# A nanobody against an Actinoplanes ester cyclase

The starting design was a nanobody (VHH) that sat against an ester cyclase from Actinoplanes, reaching its helices and loops with all three CDRs. All structures and effects on binding described here were computed, and none was measured at the bench.

Target sequence: MSIEAFTQLFDEVFTKGDLDAADRLVAAEIVDHQFAPDGSPGRVLTREQFKQFVRMLRAGLPDLRYSVEDATQDGDKVWIRVRARGTDTGTGQFGHPPTGRPVSIDVIDVARFVDGRMVEHWGVPDRFSVLQQVGHHA

Starting nanobody: QVQLVESGGGLVQAEGSLRLSCLVSGDPFFFANAGWYRQAPGKQREFVARIGMFDEIYYADSVRGRFTISKDNSKKTLYLQMGSLQPEDTAVYYCRLDDEETYWGQGTQVTVSS

Modelled complex:
Amino acid sequence: MSIEAFTQLFDEVFTKGDLDAADRLVAAEIVDHQFAPDGSPGRVLTREQFKQFVRMLRAGLPDLRYSVEDATQDGDKVWIRVRARGTDTGTGQFGHPPTGRPVSIDVIDVARFVDGRMVEHWGVPDRFSVLQQVGHHA
Amino acid sequence: QVQLVESGGGLVQAEGSLRLSCLVSGDPFFFANAGWYRQAPGKQREFVARIGMFDEIYYADSVRGRFTISKDNSKKTLYLQMGSLQPEDTAVYYCRLDDEETYWGQGTQVTVSS
């Protein structure tokens, strides 16, 4: 079921850092709309670029972890609300130097699945709250 | 291996303009945070501008409205267009990239004469 696949993506790839799990959970290429918030066409990412994005998130928040709060499936799309948690102790992802402050935000994600693999993604992380929590814009 | 090489610095009169470039070599992931910092003699290195992984742009208050950061992913180049330059903008300007690790360039000198 696609809800299970999306949950495994958050648990195994993002939280545990098992990037090899993406070989079974992510298509060879995906369209990711999170990188085109103005409504322009989504950005095409290879699976390897997707893994690189995960590595960058984890380098900024070395203790990054997600918990699935709610999910539903409508056709080939899964709609999920997750809570992303971590501590700003890595590369200074939200501003240099890293602040050492905790981060906890809601993220709304939608993904389209074909044959158990994600092929298209929309993501809306609460970026404003992250920046307030770390203090670089406060 | 990732390397950052700044160019475009020099001597310019007050109220003048310069465009700094930072060429990224190696195989960087352009979802990385990319930015500019500067260090004047006897001072700590300070933030100037950056582009985040979602293309969000931030400026230090001292340069807002005068400086413009941009990037060209196809050329693997980060830019800083500096306008309305003042003597207090005199510094070594450093390019910085944050992907899985943090990378710094060697810096380019900008000198603004009165």

Numbering is sequential along each chain and follows no antibody scheme. In CDR1, binder F31 lay against target F35, L45, Q49 and M56. In CDR2, binder M53 met target F53, M56, L57 and Q93, binder F54 met target Q34, F35, F53 and R127, and binder Y58 rested on target L131. Binder N33 and R50 hydrogen-bonded to the backbone of target Q93, while binder Y37 and R96 engaged target H96. In CDR3, binder D99 touched target M56, and binder E100 formed a salt bridge with target R55.

## CDR1 and CDR2 around target F35

With D27E, F31W, F54L and T102M, the design was predicted to bind far worse than the start, which remained the running best. Binder F31 and F54 had shared target F35, whereas binder D27 had only grazed target Q52 and binder T102 had no steady partner. The variant could not be placed reliably. Reshaping both aromatic residues may have spoiled the fit, but no mutation was isolated.

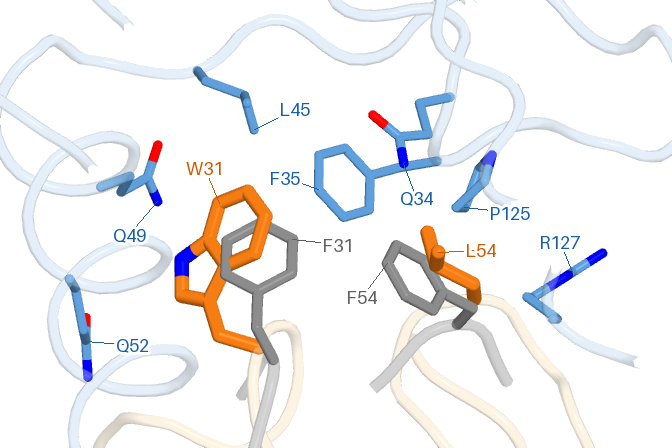
F31W and F54L near target Q34, F35, L45 and R127, with old side chains in gray, new ones in orange and target residues in blue. In every panel, a dashed line is a polar contact in that particular model; the text counts only contacts that most of the models share.

The M53R and F54V variant received a computed verdict of strongly detrimental. It had no dependable pose. Binder M53 and F54 had both pressed against target F53 in a largely hydrophobic patch. Arginine would bring a charge to that patch and valine would cover less of it, so either could have caused the loss.

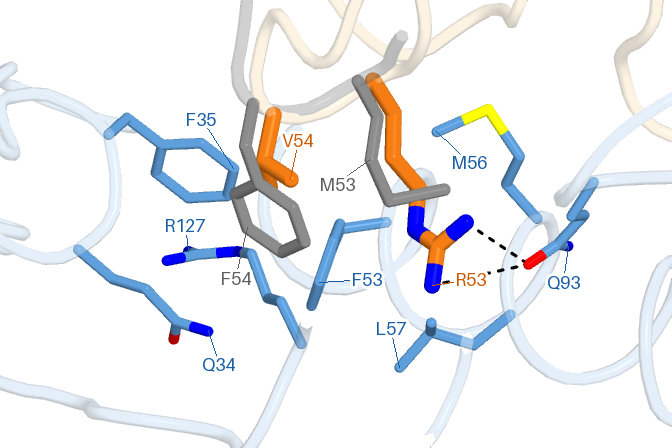
M53R and F54V beside target F35, F53, M56, L57 and R127.

In the D27Y, P28Q, F29Y and F31Y mutant, modelled binding was greatly diminished. Again, no clear binding position emerged. Of the replaced residues, only binder F31 had been well seated, against target F35, L45, Q49 and M56. An added hydroxyl might have suited that surface poorly, though the other mutations could equally have reshaped CDR1.

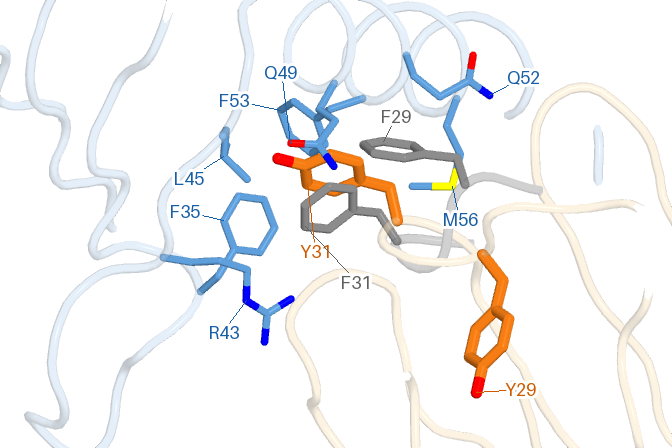
F31Y and F29Y with target F35, L45, Q49, Q52 and M56.

## CDR2 and CDR3 along target T91 to H96 and L131

Following Y58V, the target was expected to be bound about as well as by the running best. The tyrosine's contact with target L131 gave way to a faint touch on target A138, while binder F30 gained contact with target F35. These shifts may have offset each other, and the starting design was retained.

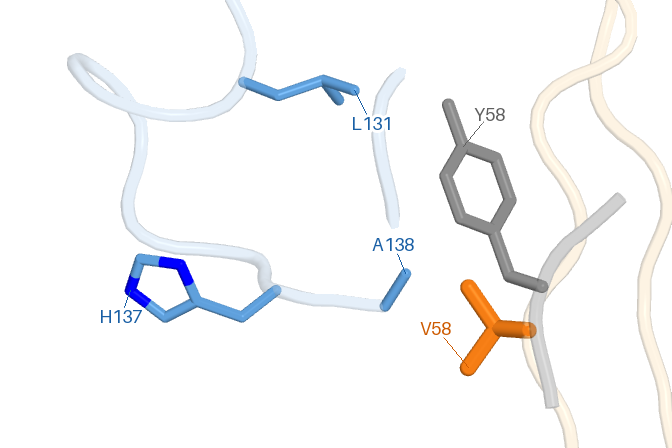
Y58V near target L131, H137 and A138.

For P28V, R50Q, E56D and D99L together, the predicted verdict was beneficial. Binder Q50 hydrogen-bonded to the target backbone at G92, where arginine had used Q93, and binder D56 reached target L131. Binder V28 still grazed target Q52, and binder L99 brushed target M56 and its surroundings. Binder D27 and F29 gained backbone hydrogen bonds to target Q52, although binder F31 lost target L45 and M56. No single mutation could be credited, and all four were carried forward in the new running best.

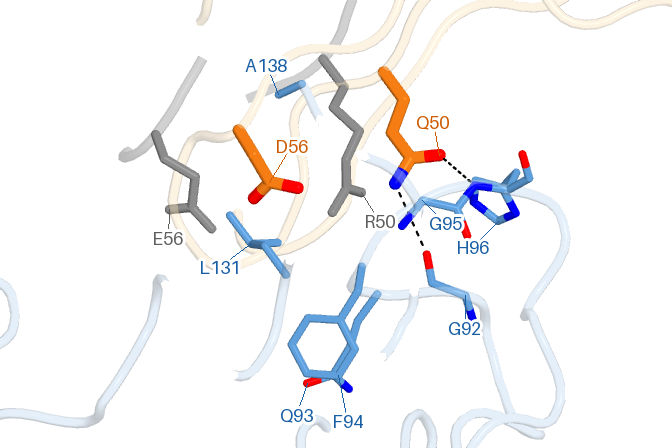
R50Q and E56D with target G92, Q93, F94 and L131.

The D98L mutant showed enhanced predicted binding and became the running best. Aspartate had contacted target T91, and leucine extended this to target Q93. Binder N33 also hydrogen-bonded to the backbone of target Q93, while the CDR1 backbone bonds to target Q52 disappeared. A carboxylate is costly to shield from water without a partner, so an uncharged residue plausibly sat more easily against this loop.

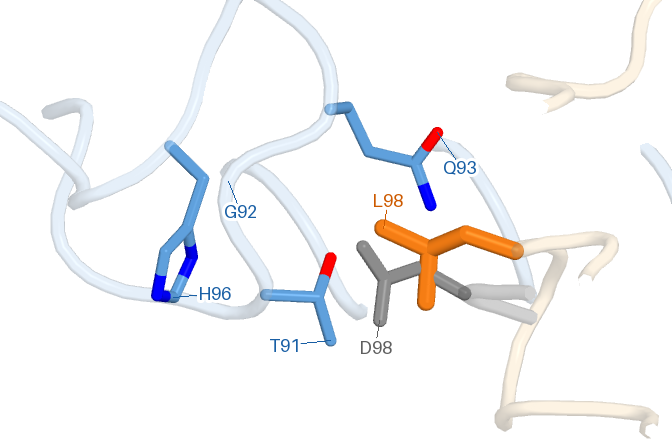
D98L beside target T91, G92, Q93 and H96.

After I57Y, Y58F, L99F and E100F, binding was predicted to be far worse than for the running best. In that design, binder Y58 had hydrogen-bonded to the backbone of target F94, and binder E100 had bonded to target Q52 while lying against target R55. Phenylalanine side chains could supply neither bond. Binder I57 and L99 had made only light contacts. With no trustworthy pose for the variant, lost polar groups and added bulk both remained possible causes.

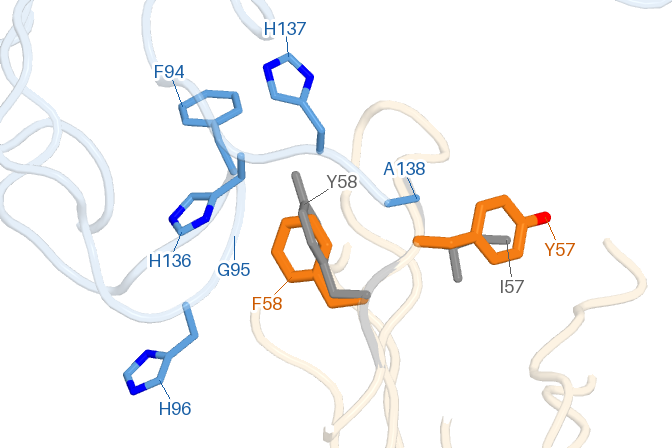
Y58F and I57Y, with the variant laid onto the earlier design's pose, near target F94, G95, H136 and A138.

L99F was then assessed alone, and the computed verdict was strongly detrimental. The ring settled against target Q52 and M56, which leucine had only skimmed. Elsewhere, however, binder Y58 lost both its bond to the backbone of target F94 and its contact with target H136. The larger residue may have shifted the nanobody, gaining local contact at the expense of the overall fit. This mutation could also have accounted for the preceding loss.

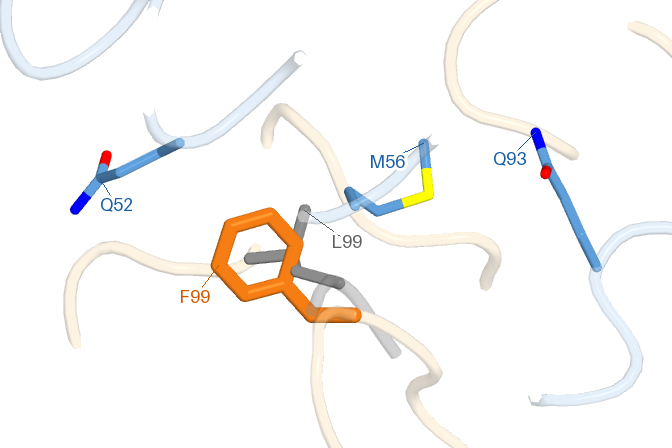
L99F with target Q52, M56 and Q93.

## The surfaces around target R127 and R43

In the F54Y and I57R mutant, predicted binding was preserved, and the running best stood. Binder F54 had by now settled against target F94, P125, R127 and V130; tyrosine kept those partners and added target L131. Binder R57 only brushed target H137 and A138. The site seemed to tolerate a hydroxyl with the ring retained.

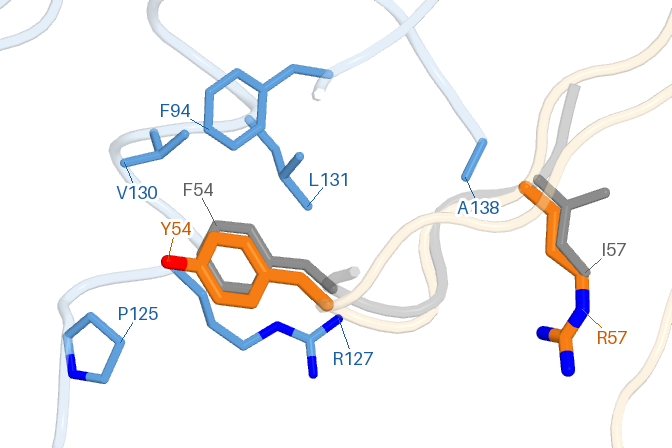
F54Y and I57R near target F94, P125, R127, V130, L131 and A138.

Following F30Q, F31W, M53D and F54E, the design was expected to bind worse than the running best. Binder E54 and D56 formed salt bridges with target R127, binder Q30 made a backbone hydrogen bond to target R43, and binder W31 lay across target F35, R43, L45 and Q49. Yet binder positions 31 and 53 both gave up target F53 and M56. The new polar contacts apparently did not repay the lost hydrophobic ones.

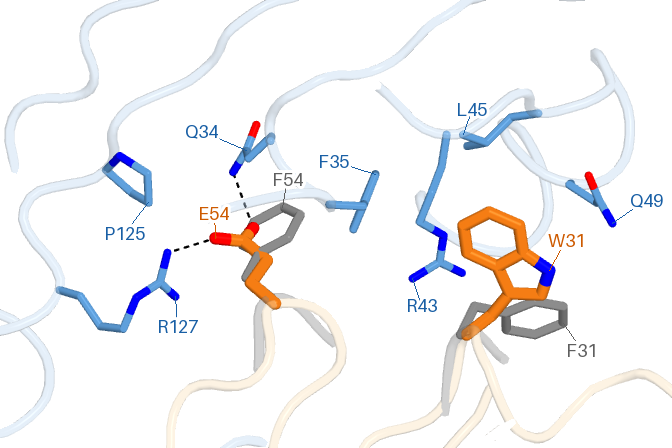
F54E and F31W, with the old binder laid onto the new pose, near target Q34, F35, R43 and R127.

The modelled verdict on F54Q alone was detrimental. Glutamine stayed against target R127 but lost target F94, P125 and V130. Taken with the tolerance for tyrosine, this suggested that the site favored a broad ring able to cover those nonpolar side chains.

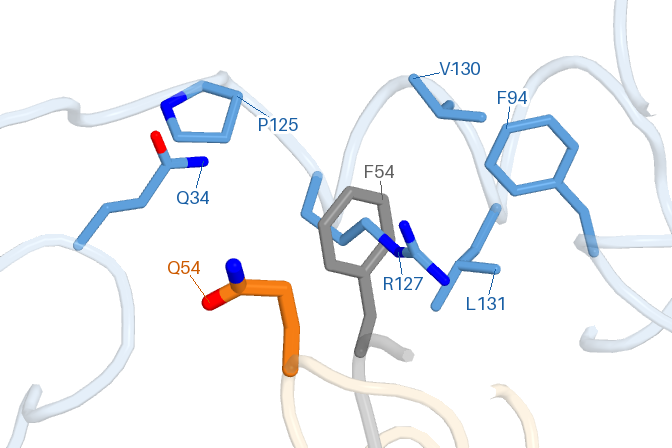
F54Q among target F94, P125, R127 and V130.

The F30E mutant had diminished predicted binding. Glutamate formed a salt bridge with target R43 but abandoned target F35, and neighboring binder F31 traded target F53 for target Q49. The charge pair was probably worth less than the aromatic contacts it displaced.

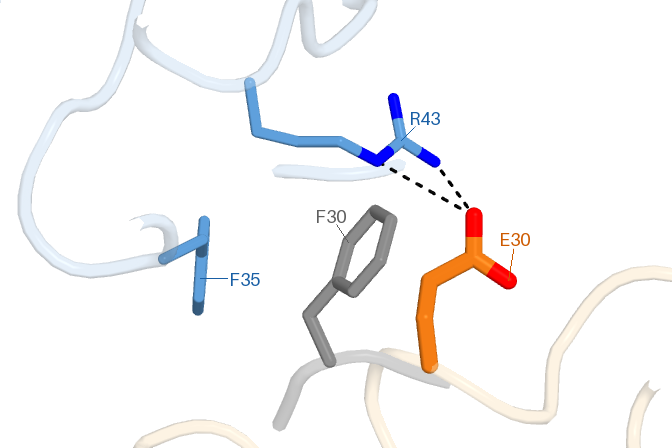
F30E beside target F35 and R43.

## The target loops at T91, H136 and P37

With L98T, the target was predicted to be bound about as well as by the running best, so leucine stayed. Threonine kept target T91 but lost target Q93, and binder N33 lost its bond to that residue's backbone. Since this cost little, the earlier gain from D98L may have owed more to removing aspartate than to reaching target Q93.

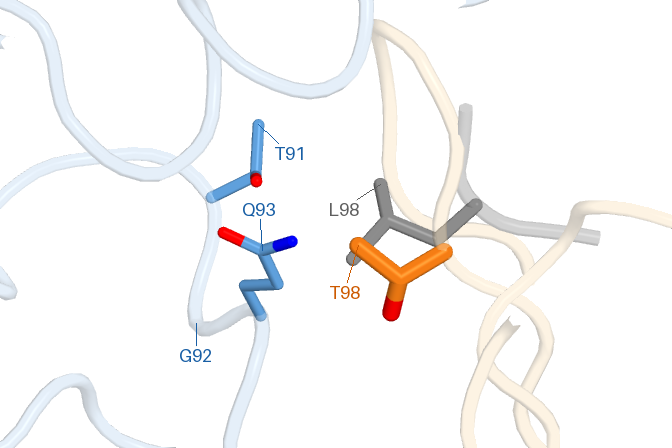
L98T next to target T91, G92 and Q93.

The D27Y, D56L, I57M and L98I variant was computed to be detrimental. Binder Y27 came to rest on target R43 and L45, binder L56 added target H136, and binder M57 still scarcely reached target A138. Binder I98 lost target Q93, but threonine had done so without penalty. The contacts did not explain this result.

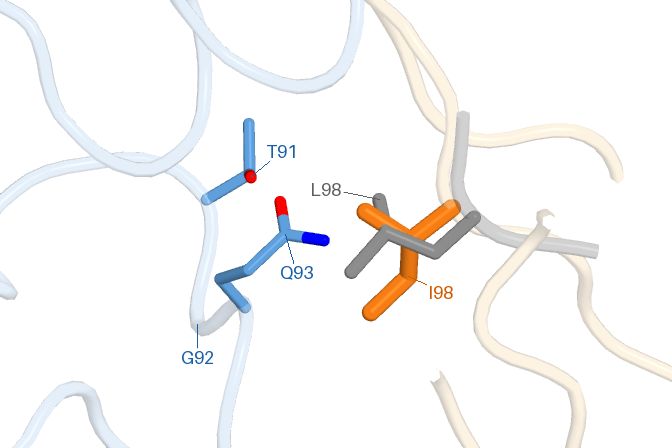
L98I with target T91, G92 and Q93.

When Y58V was made in the current background, modelled binding was enhanced, giving a new running best. Valine gave up the bond to the backbone of target F94 and sat against target L131 and H136. Meanwhile binder F47, Q50 and M53 gained contact with target H136, F94 and Q93, respectively. The smaller side chain may have let its neighbors approach. The same mutation had been neutral in the starting design, so its value evidently depended on those adopted since.

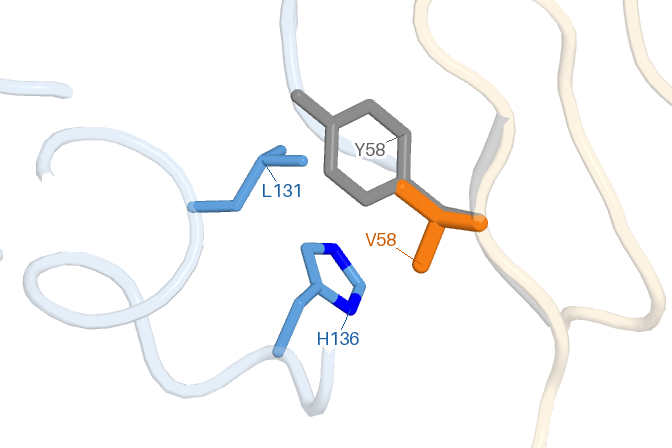
Y58V, with the old binder laid onto the new pose, beside target L131 and H136.

Following D55S, binding was expected to be about equal to that of the running best. Serine rested on target P37 just as aspartate had, suggesting that this contact did not need a charge. Aspartate was retained.

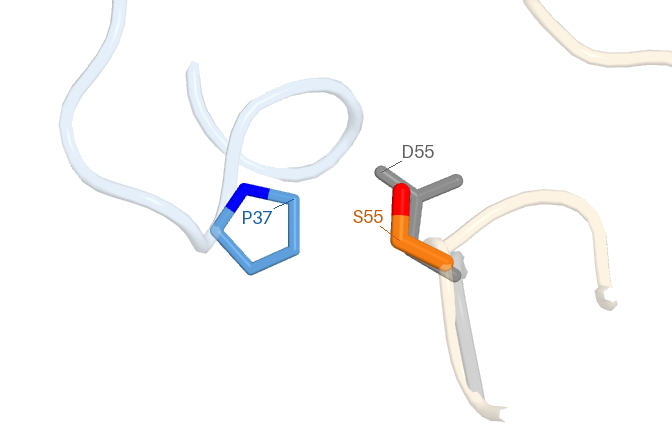
D55S next to target P37.

## CDR1 at the target helix and CDR3 at target T91

For F31M with T102N, the predicted verdict was beneficial, and both entered the running best. Binder M31 kept target F35 and M56 and exchanged target F53 for Q49 and Q52. Binder N102 hydrogen-bonded to the backbone of target T91, which threonine had hardly reached. Binder R96 gained contact with target H96, though binder N33 lost its bond to target Q93 and binder M53 left target L57. Methionine's flexibility, asparagine's new bond or both could have supplied the gain.

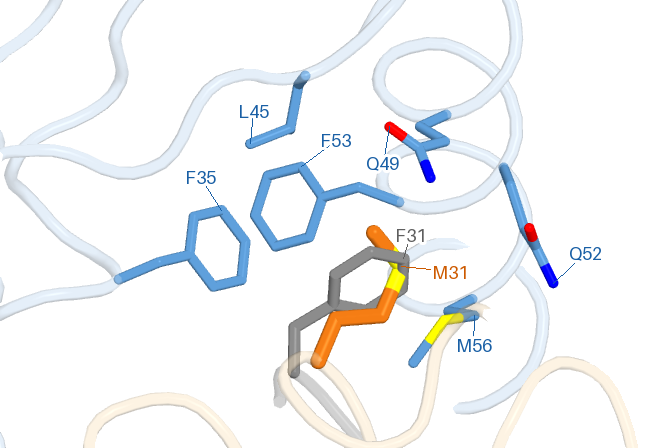
F31M among target F35, Q49, Q52, F53 and M56.

## The whole interface

The best design overall carried P28V, F31M, R50Q, E56D, Y58V, D98L, D99L and T102N. It was predicted to bind far better than the start, with a confidently modelled interface.

Final nanobody: QVQLVESGGGLVQAEGSLRLSCLVSGDVFFMANAGWYRQAPGKQREFVAQIGMFDDIVYADSVRGRFTISKDNSKKTLYLQMGSLQPEDTAVYYCRLLLEENYWGQGTQVTVSS

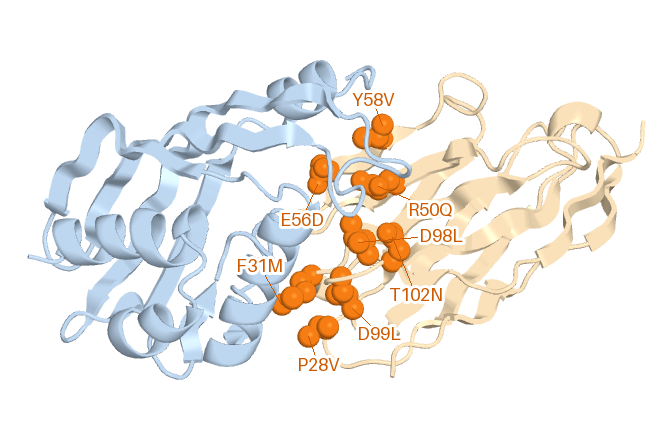
The whole final complex, with the target in pale blue, the binder in pale orange and side chains that differ from the start as orange spheres.

The predictions favored a hydrophobic center over target F35, F53 and M56, supplied by binder F30, M31, M53 and F54. Single mutations supported phenylalanine at binder positions 30 and 54, and tyrosine also appeared acceptable at 54. Around this center they favored polar partners: binder Y37, Q50, R96 and N102 bonded to the target backbone between T91 and H96, and binder E100 paired with target R55, though none of these was tested alone. They also favored uncharged leucine or threonine at binder position 98, leucine over phenylalanine at 99 and, once the earlier mutations were in place, compact valine at 58.

The changes to avoid, by these predictions, were a bulky ring at binder position 99 and charged or polar replacements in the hydrophobic center, even those that formed salt bridges with target R43 or R127. Tryptophan or tyrosine at binder position 31 and charges at 53 also appeared only in designs predicted to bind worse, although always alongside other mutations.